Mutations at the interface of a minibinder and an excisionase-family protein

The starting design was a helical minibinder of 92 residues, set against a DNA binding domain-containing protein of the excisionase family from Microbacterium. Its third helix lay across the target's strands and along the stretch near the target's N-terminus.

Target sequence: MRTGDSLHKPNWASIQTVAEYLDVSDDTIRRMIARGDIPARRFGPRLIRIDMNLLEAAREPVVLTEDQA

Starting design: GPPPGPDQLDPETERIVNEATDKINQDPANVSPEELARMAMGVKDPEDRAGLVAFILHMLGHFAGWTESPAERRRILRIARRALELVRRAEQ

A model of the two together, with the target as the first chain:
């Protein structure tokens, strides 16, 4: 059954792209992955990729309040 | 410290992976399986190539599960099967 199996559009990205998005270094992203703070998938020995939309769903809420927007 | 050997792809392979990602993200139902296979075969290291193939199939499967169009889902899955078949033939 398709409904509910994939509620978000895929948006796969490199560690570099995620680092740019979060305004941190690549090494910081690698450390966060190692700690389990970022959901990442490994494909073969060296290819790690992150679905940006899954990342957003998995992060602790860091919501700009309406008085900031 | 982080364990040795995280995602340390060589720059050429990284560029190929990023190109395949961009094409699939842009239009997964119309990406050329022949082009995807050619990109994969441009990755010289066999283990890195296998990783890219696995990633391509994963992305296409994810889009197929996400789309609400049965026709697009069928096209995406056909592209995935064809790309894999082409890579297998090229590797003998």
């Amino acid at each position: 059954m398709r409904t509910g199996d994939s509620l978000h559009k895929p948006n796969w990205a490199s560690i570099q792209t995620v680092a740019e998005y979060l305004d941190v270094s690549d090494d910081t992203i690698r450390r966060m992955i190692a700690r389990g703070d970022i959901p990442a998938r490994r494909f073969g020995p060296r290819l790690i990729r992150i679905d940006m939309n899954l990342l957003e769903a998995a992060r602790e809420p860091v919501v700009l309040t309406e008085d900031q927007a | 410290g982080p364990p040795p050997g995280p995602d340390q792809l060589d720059p050429e392979t990284e560029r190929i992976v990023n190109e395949a990602t961009d094409k699939i993200n842009q239009d997964p139902a119309n990406v050329s399986p022949e082009e995807l296979a050619r990109m994969a075969m441009g990755v010289k290291d066999p283990e890195d190539r296998a990783g890219l193939v696995a990633f391509i199939l994963h992305m296409l499967g994810h889009f197929a599960g996400w789309t609400e169009s049965p026709a697009e889902r069928r096209r995406i899955l056909r592209i995935a099967r064809r790309a894999l078949e082409l890579v297998r033939r090229a590797e003998q």

At the centre, binder Phe55 and His58 rested against target Trp12 and Phe43. Further along helix 3, His62, Phe63 and Trp66 gathered around target Pro10. At the other end, binder Asp45 and Asp48 formed salt bridges with target Arg46, while Glu14 of helix 1 paired with target Arg49. All structures were predicted, and every effect came from comparing computed interface scores, not from measurement.

The first mutant, G65T, ranked about level with the start. Gly65 on helix 3 only grazed target Arg2 and Ser6, and threonine found no lasting partner. The starting sequence remained the working design.

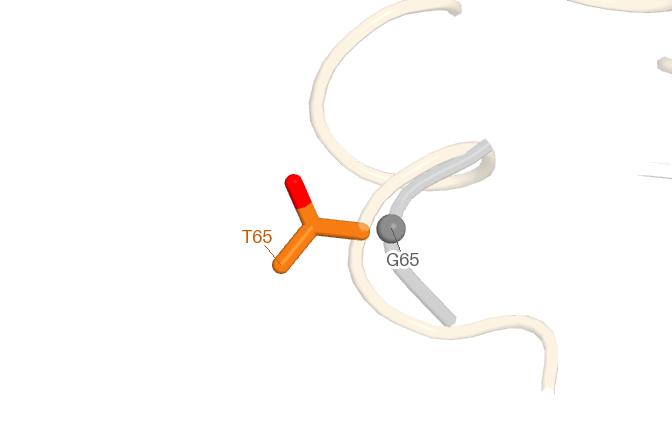
G65T, with the old side chain in gray and the new in orange; target residues, blue in close-ups, are too distant to be drawn here. These views use one predicted model apiece and draw its polar contacts as dashes; the text goes by what most predictions agree on, which may be fewer bonds.

H58L was predicted to bind better and became the working design. Histidine had touched target Trp12, Arg41 and Phe43, and leucine kept only the aromatic partners. Binder Thr21 and Met59 also lost touch with target Trp12. The gain despite these losses suggested that a moderately sized aliphatic group suited the rings better than a polar imidazole did.

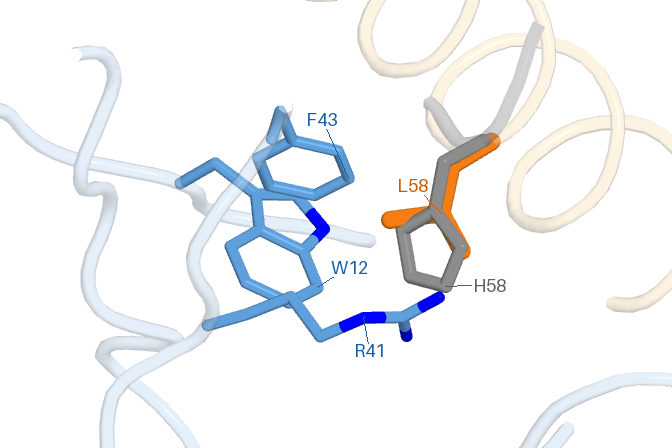
H58L beside target Trp12, Arg41 and Phe43.

L58F ranked far worse. Phenylalanine kept leucine's contacts with target Trp12 and Phe43 and reached Arg41 again, so no partner was missing. Its large, rigid ring probably fitted poorly between the helix and this surface.

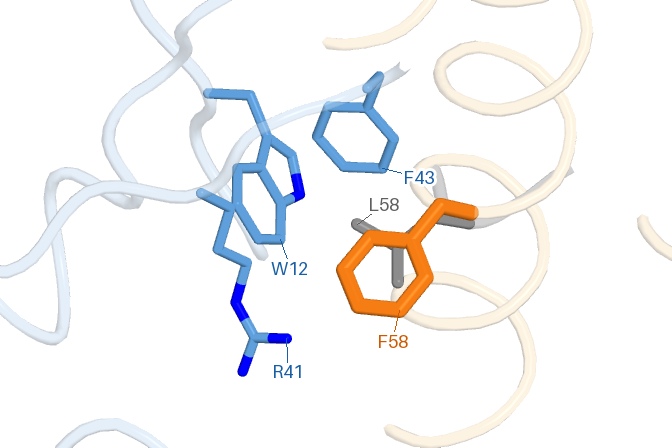
L58F with target Trp12, Arg41 and Phe43.

E14Y came out far behind in the prediction. The binder gave up its salt bridge to target Arg49 for a hydrogen bond from tyrosine to target Gln16. A neutral hydrogen bond was apparently a poor substitute for a carboxylate facing an arginine.

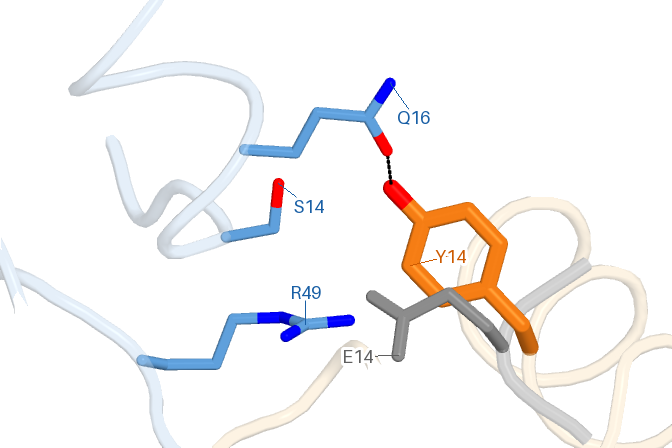
E14Y with target Ser14, Gln16 and Arg49.

L9Q was predicted to impair binding. Leu9, in the loop before the binder's first helix, had lain against target Arg46 and Leu47. Glutamine kept only Arg46, and the salt bridge from binder Asp45 to that arginine disappeared too. The hydrophobic contact between the leucines may have helped to seat this end of the interface.

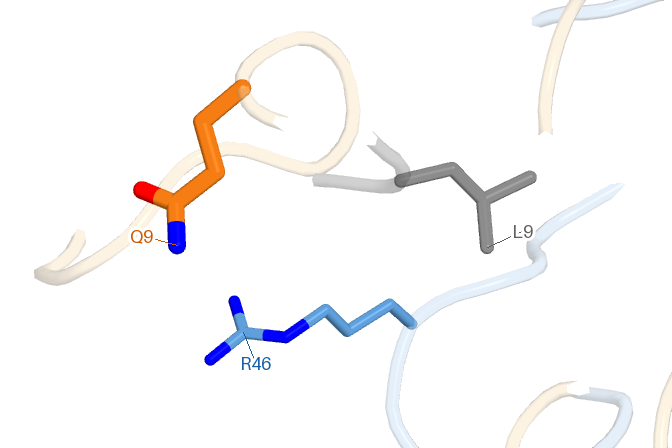
L9Q near target Arg46, with the old binder laid onto the new pose.

The double mutant F63M+R73E was inferior by the score. Methionine touched target Lys9 and Pro10 as phenylalanine had. On helix 4, Arg73 had only skimmed target Arg2, and glutamate made no stable contact. Binder Asn25 even gained a backbone hydrogen bond to target Lys9. These contacts did not explain the decline, and neither mutation could be singled out.

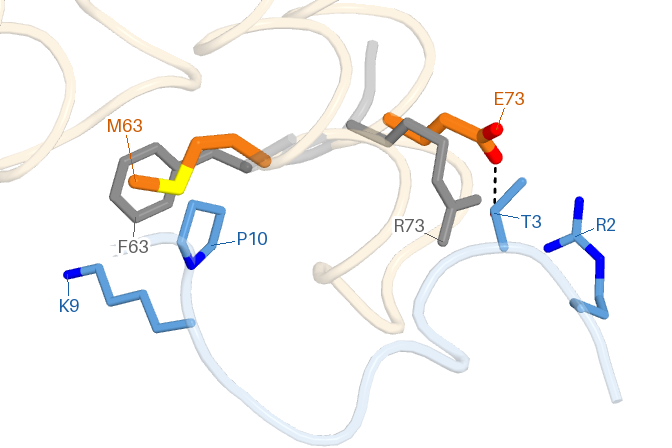
F63M+R73E with target Arg2, Thr3, Lys9 and Pro10.

L58V+H62Q came out ahead in the prediction, and both mutations entered the working design. The shorter valine stayed against target Phe43 but no longer reached Trp12. Glutamine reproduced the role of histidine, lying against target Pro10 and Trp12 and hydrogen bonding to the latter. A flexible amide and a smaller neighbour one turn away may have fitted more comfortably around the tryptophan, but their contributions could not be separated.

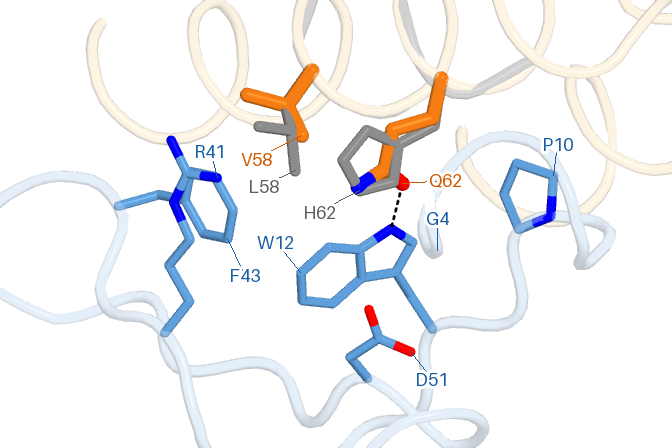
L58V+H62Q among target Pro10, Trp12, Arg41 and Phe43.

V58F ranked worse than this new working design. Valine had touched only target Phe43, whereas phenylalanine also met Trp12 and Arg41. Once again an aromatic ring here touched more of the target and fared less well, which pointed to a limit on size or shape.

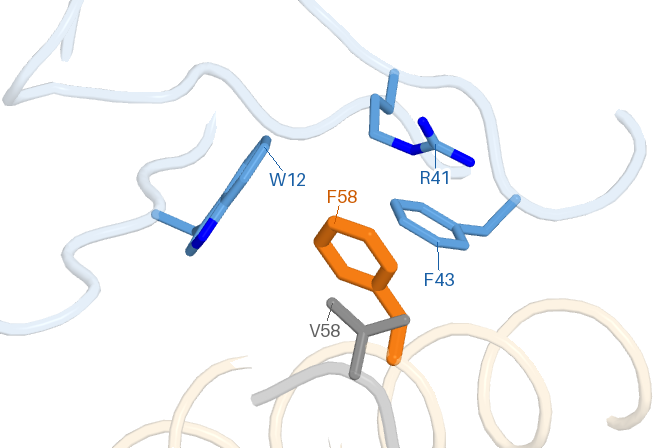
V58F against target Trp12, Arg41 and Phe43.

G51S left predicted binding essentially unchanged. Gly51 on helix 3 had sat at the fringe of target Phe43, Gly44 and Leu47. Serine made fuller contact with Phe43 and Leu47 and hydrogen bonded to the Phe43 backbone. Elsewhere, binder Glu47 gained a salt bridge to target Arg46, binder Asp48 settled against that arginine, and binder Val58 reached target Arg41. Why all this brought no gain was unclear, and glycine was retained.

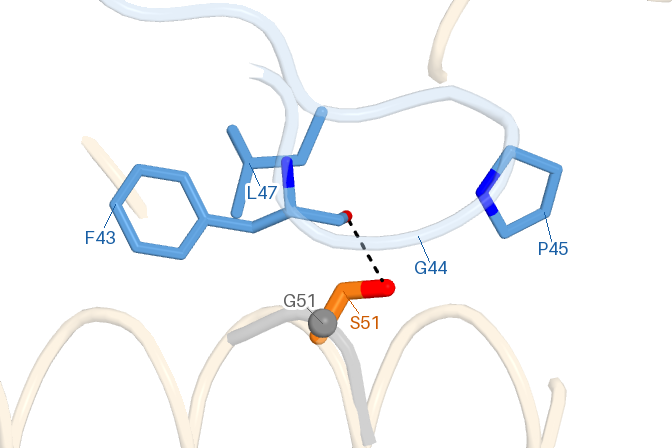
G51S with target Phe43, Gly44, Pro45 and Leu47.

F55V+F63W was predicted to bind far worse. Phe55 had spanned target Trp12, Phe43, Leu47 and Arg49, and valine fell short of Trp12 and Arg49. Tryptophan at binder position 63 preserved the contacts with target Lys9 and Pro10. Hollowing out the central cluster was a plausible cause, although the bulkier tryptophan could also have contributed.

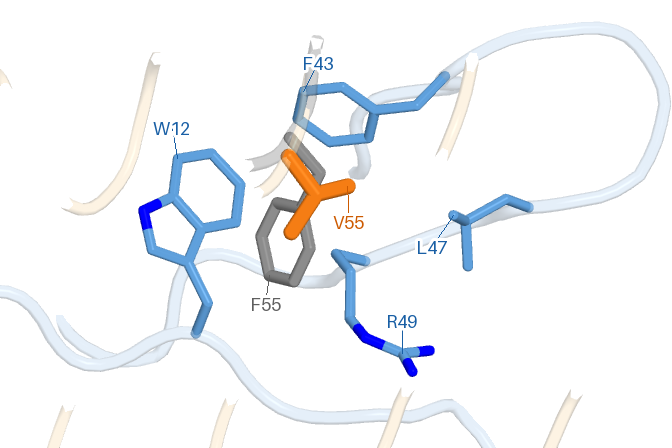
F55V with target Trp12, Phe43, Leu47 and Arg49.

G51L+F63Y fell far behind in the prediction. The binder could not be placed reliably on the target, so there were no new contacts to interpret. Gly51 had lain near target Phe43, Gly44 and Leu47, where leucine might have lacked room. Equally, an effect of adding a hydroxyl to the ring beside target Lys9 and Pro10 could not be excluded.

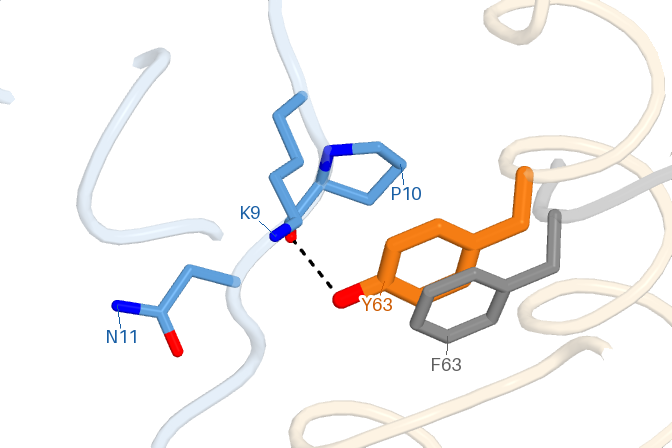
F63Y with target Lys9, Pro10 and Asn11.

E68D made no appreciable difference to the ranking and was not kept. In the loop after helix 3, neither glutamate nor the shorter aspartate held a persistent contact with the target, so there was probably little to gain or lose.

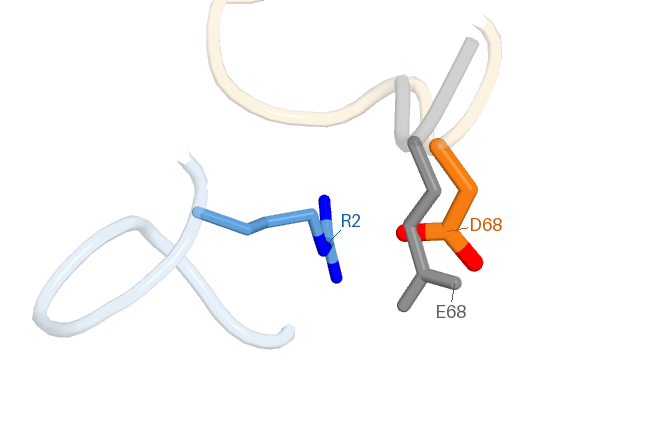
E68D and target Arg2.

E14V+V17L, both on helix 1, was greatly inferior by the score. Val14 made no lasting contact in place of the glutamate's salt bridge to target Arg49. Leu17 kept valine's contact with target Leu47 and extended to Arg49. Binder Asp7 picked up a salt bridge to that arginine, while binder Gln8 came away from target Arg30. Together with E14Y, this suggested that the charge at position 14 was hard to replace, though V17L was not tested alone.

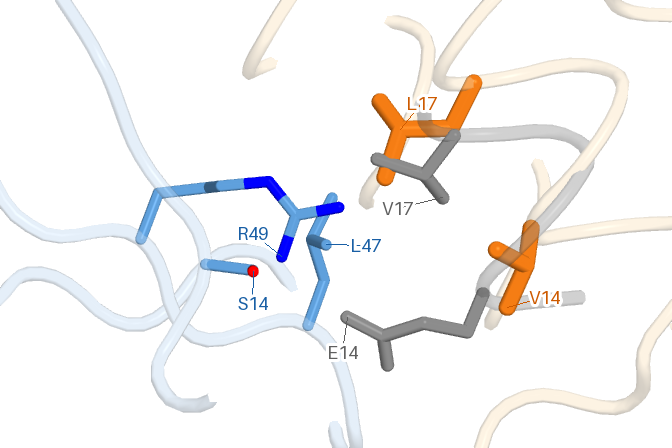
E14V+V17L with target Ser14, Leu47 and Arg49.

D48K was predicted to impair binding severely. The aspartate near the start of helix 3 had formed a salt bridge with target Arg46, and lysine put a positive charge beside it instead. Binder Asp45 also lost its bridge to Arg46, and binder Gln8 its contact with target Arg30. Repulsion seemed to have unsettled the surrounding interface as well.

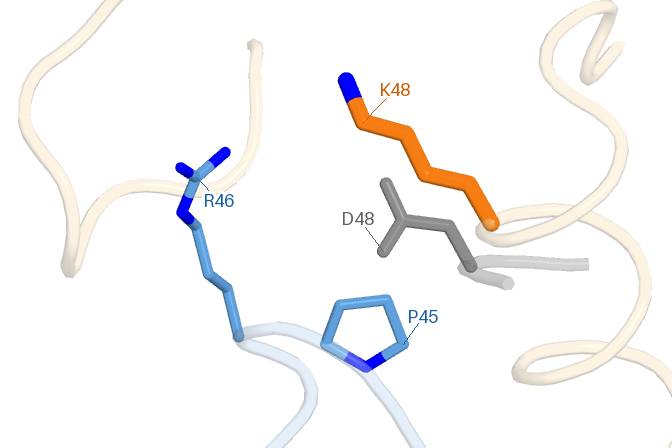
D48K beside target Pro45 and Arg46.

V58A ranked worse. Alanine still touched target Phe43, as valine had, but a lone methyl group presumably covered less of the ring. With phenylalanine also disfavored, binder position 58 appeared to prefer an aliphatic side chain of intermediate size.

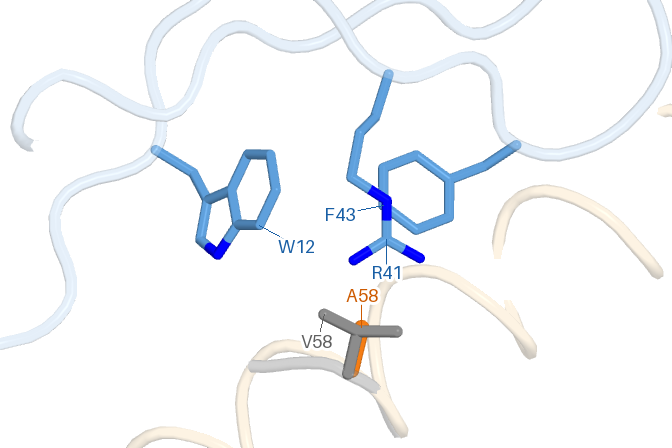
V58A with target Trp12, Arg41 and Phe43.

W66Y+E68K came out about even in the prediction and was not carried forward. At the end of helix 3, tyrosine maintained tryptophan's contacts with target His8, Lys9 and Pro10 and added Ser6. Lys68 merely brushed target Ser6, where glutamate had had no regular partner. This edge seemed to tolerate a smaller aromatic ring and a reversed charge, at least in combination.

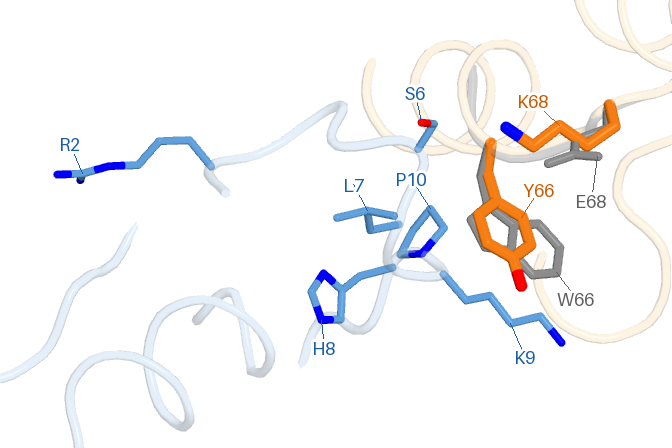
W66Y+E68K along target Ser6, His8, Lys9 and Pro10.

F55L was predicted to bind worse. Leucine retained the contacts with target Phe43, Leu47 and Arg49 but lost Trp12. This single mutation suggested that hydrophobicity alone was not enough at the centre, where the longer, flat phenyl ring could reach across to the tryptophan.

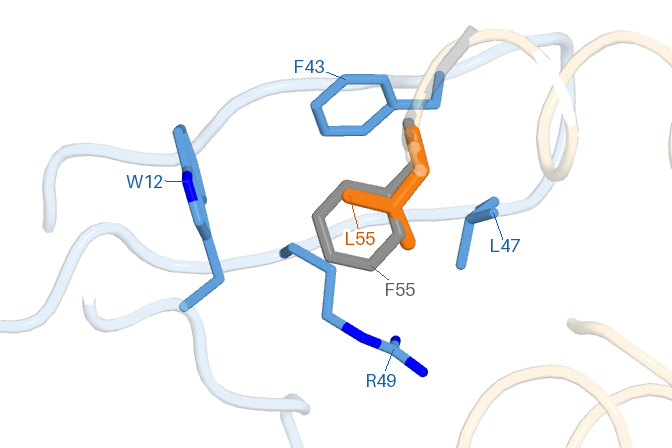
F55L among target Trp12, Phe43, Leu47 and Arg49.

L9Y+V58F ranked far worse. Tyr9 kept leucine's contacts with target Arg46 and Leu47 and hydrogen bonded to the Leu47 backbone, while Phe58 again added target Trp12 and Arg41 to Phe43. Binder Pro6 and Asp7 gained hydrogen bonds to target Arg30 and Ile15, respectively. However, binder Glu14 and Asp45 lost their salt bridges, and binder Val17 left target Leu47. Since V58F alone had cost less, tyrosine probably added to the damage by rearranging this end of the interface.

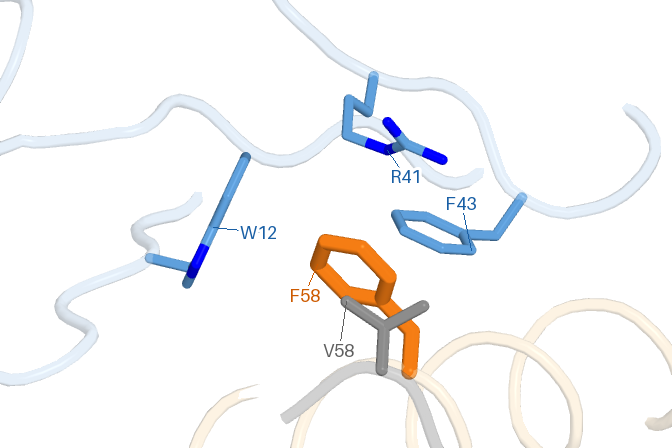
V58F with target Trp12, Arg41 and Phe43.

N25Q was predicted to improve binding and was kept. Asn25 on helix 1 had scarcely reached target Pro10. Glutamine, longer by a methylene, lay against target Asn11 and hydrogen bonded to the backbone of target Trp12, and binder Met59 regained its contact with that tryptophan. The extra length apparently brought the amide within range of the target's main chain.

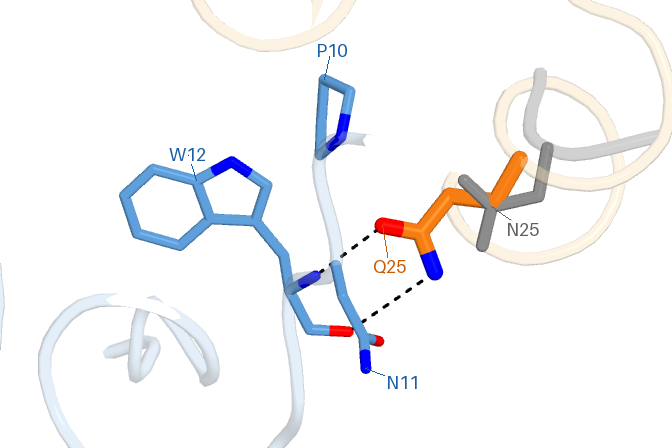
N25Q beside target Pro10, Asn11 and Trp12.

The best design overall thus carried N25Q+H58V+H62Q. It ranked far better than the start, and its interface was predicted with confidence.

Final design: GPPPGPDQLDPETERIVNEATDKIQQDPANVSPEELARMAMGVKDPEDRAGLVAFILVMLGQFAGWTESPAERRRILRIARRALELVRRAEQ

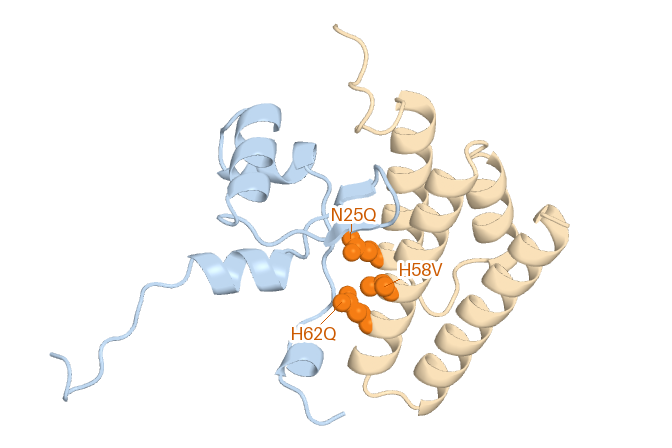
The whole final complex, with the target in pale blue, the binder in pale orange and the side chains that differ from the start as orange spheres.

For this target, the predictions favored a hydrophobic centre on helix 3 facing target Trp12 and Phe43, with phenylalanine at binder position 55 and a medium aliphatic residue, valine or leucine, at 58. Beside it they favored glutamines hydrogen bonding to target Trp12, from position 25 and from 62, although the latter was only introduced together with Val58. Binder Phe63 and Trp66 covered target Lys9 and Pro10, with tyrosine apparently acceptable at 66. At the other end, the preferred designs kept Leu9 and Val17 against target Leu47 and offered acids to the target's arginines: Glu14 for Arg49, and Asp45 and Asp48 for Arg46.

The predictions argued against losing the acid at binder position 14, placing a positive charge at 48, shrinking 55, putting phenylalanine or alanine at 58, or making 9 polar, and possibly against bulk at 51. They favored a good fit and intact charge pairs over simply touching more of the target.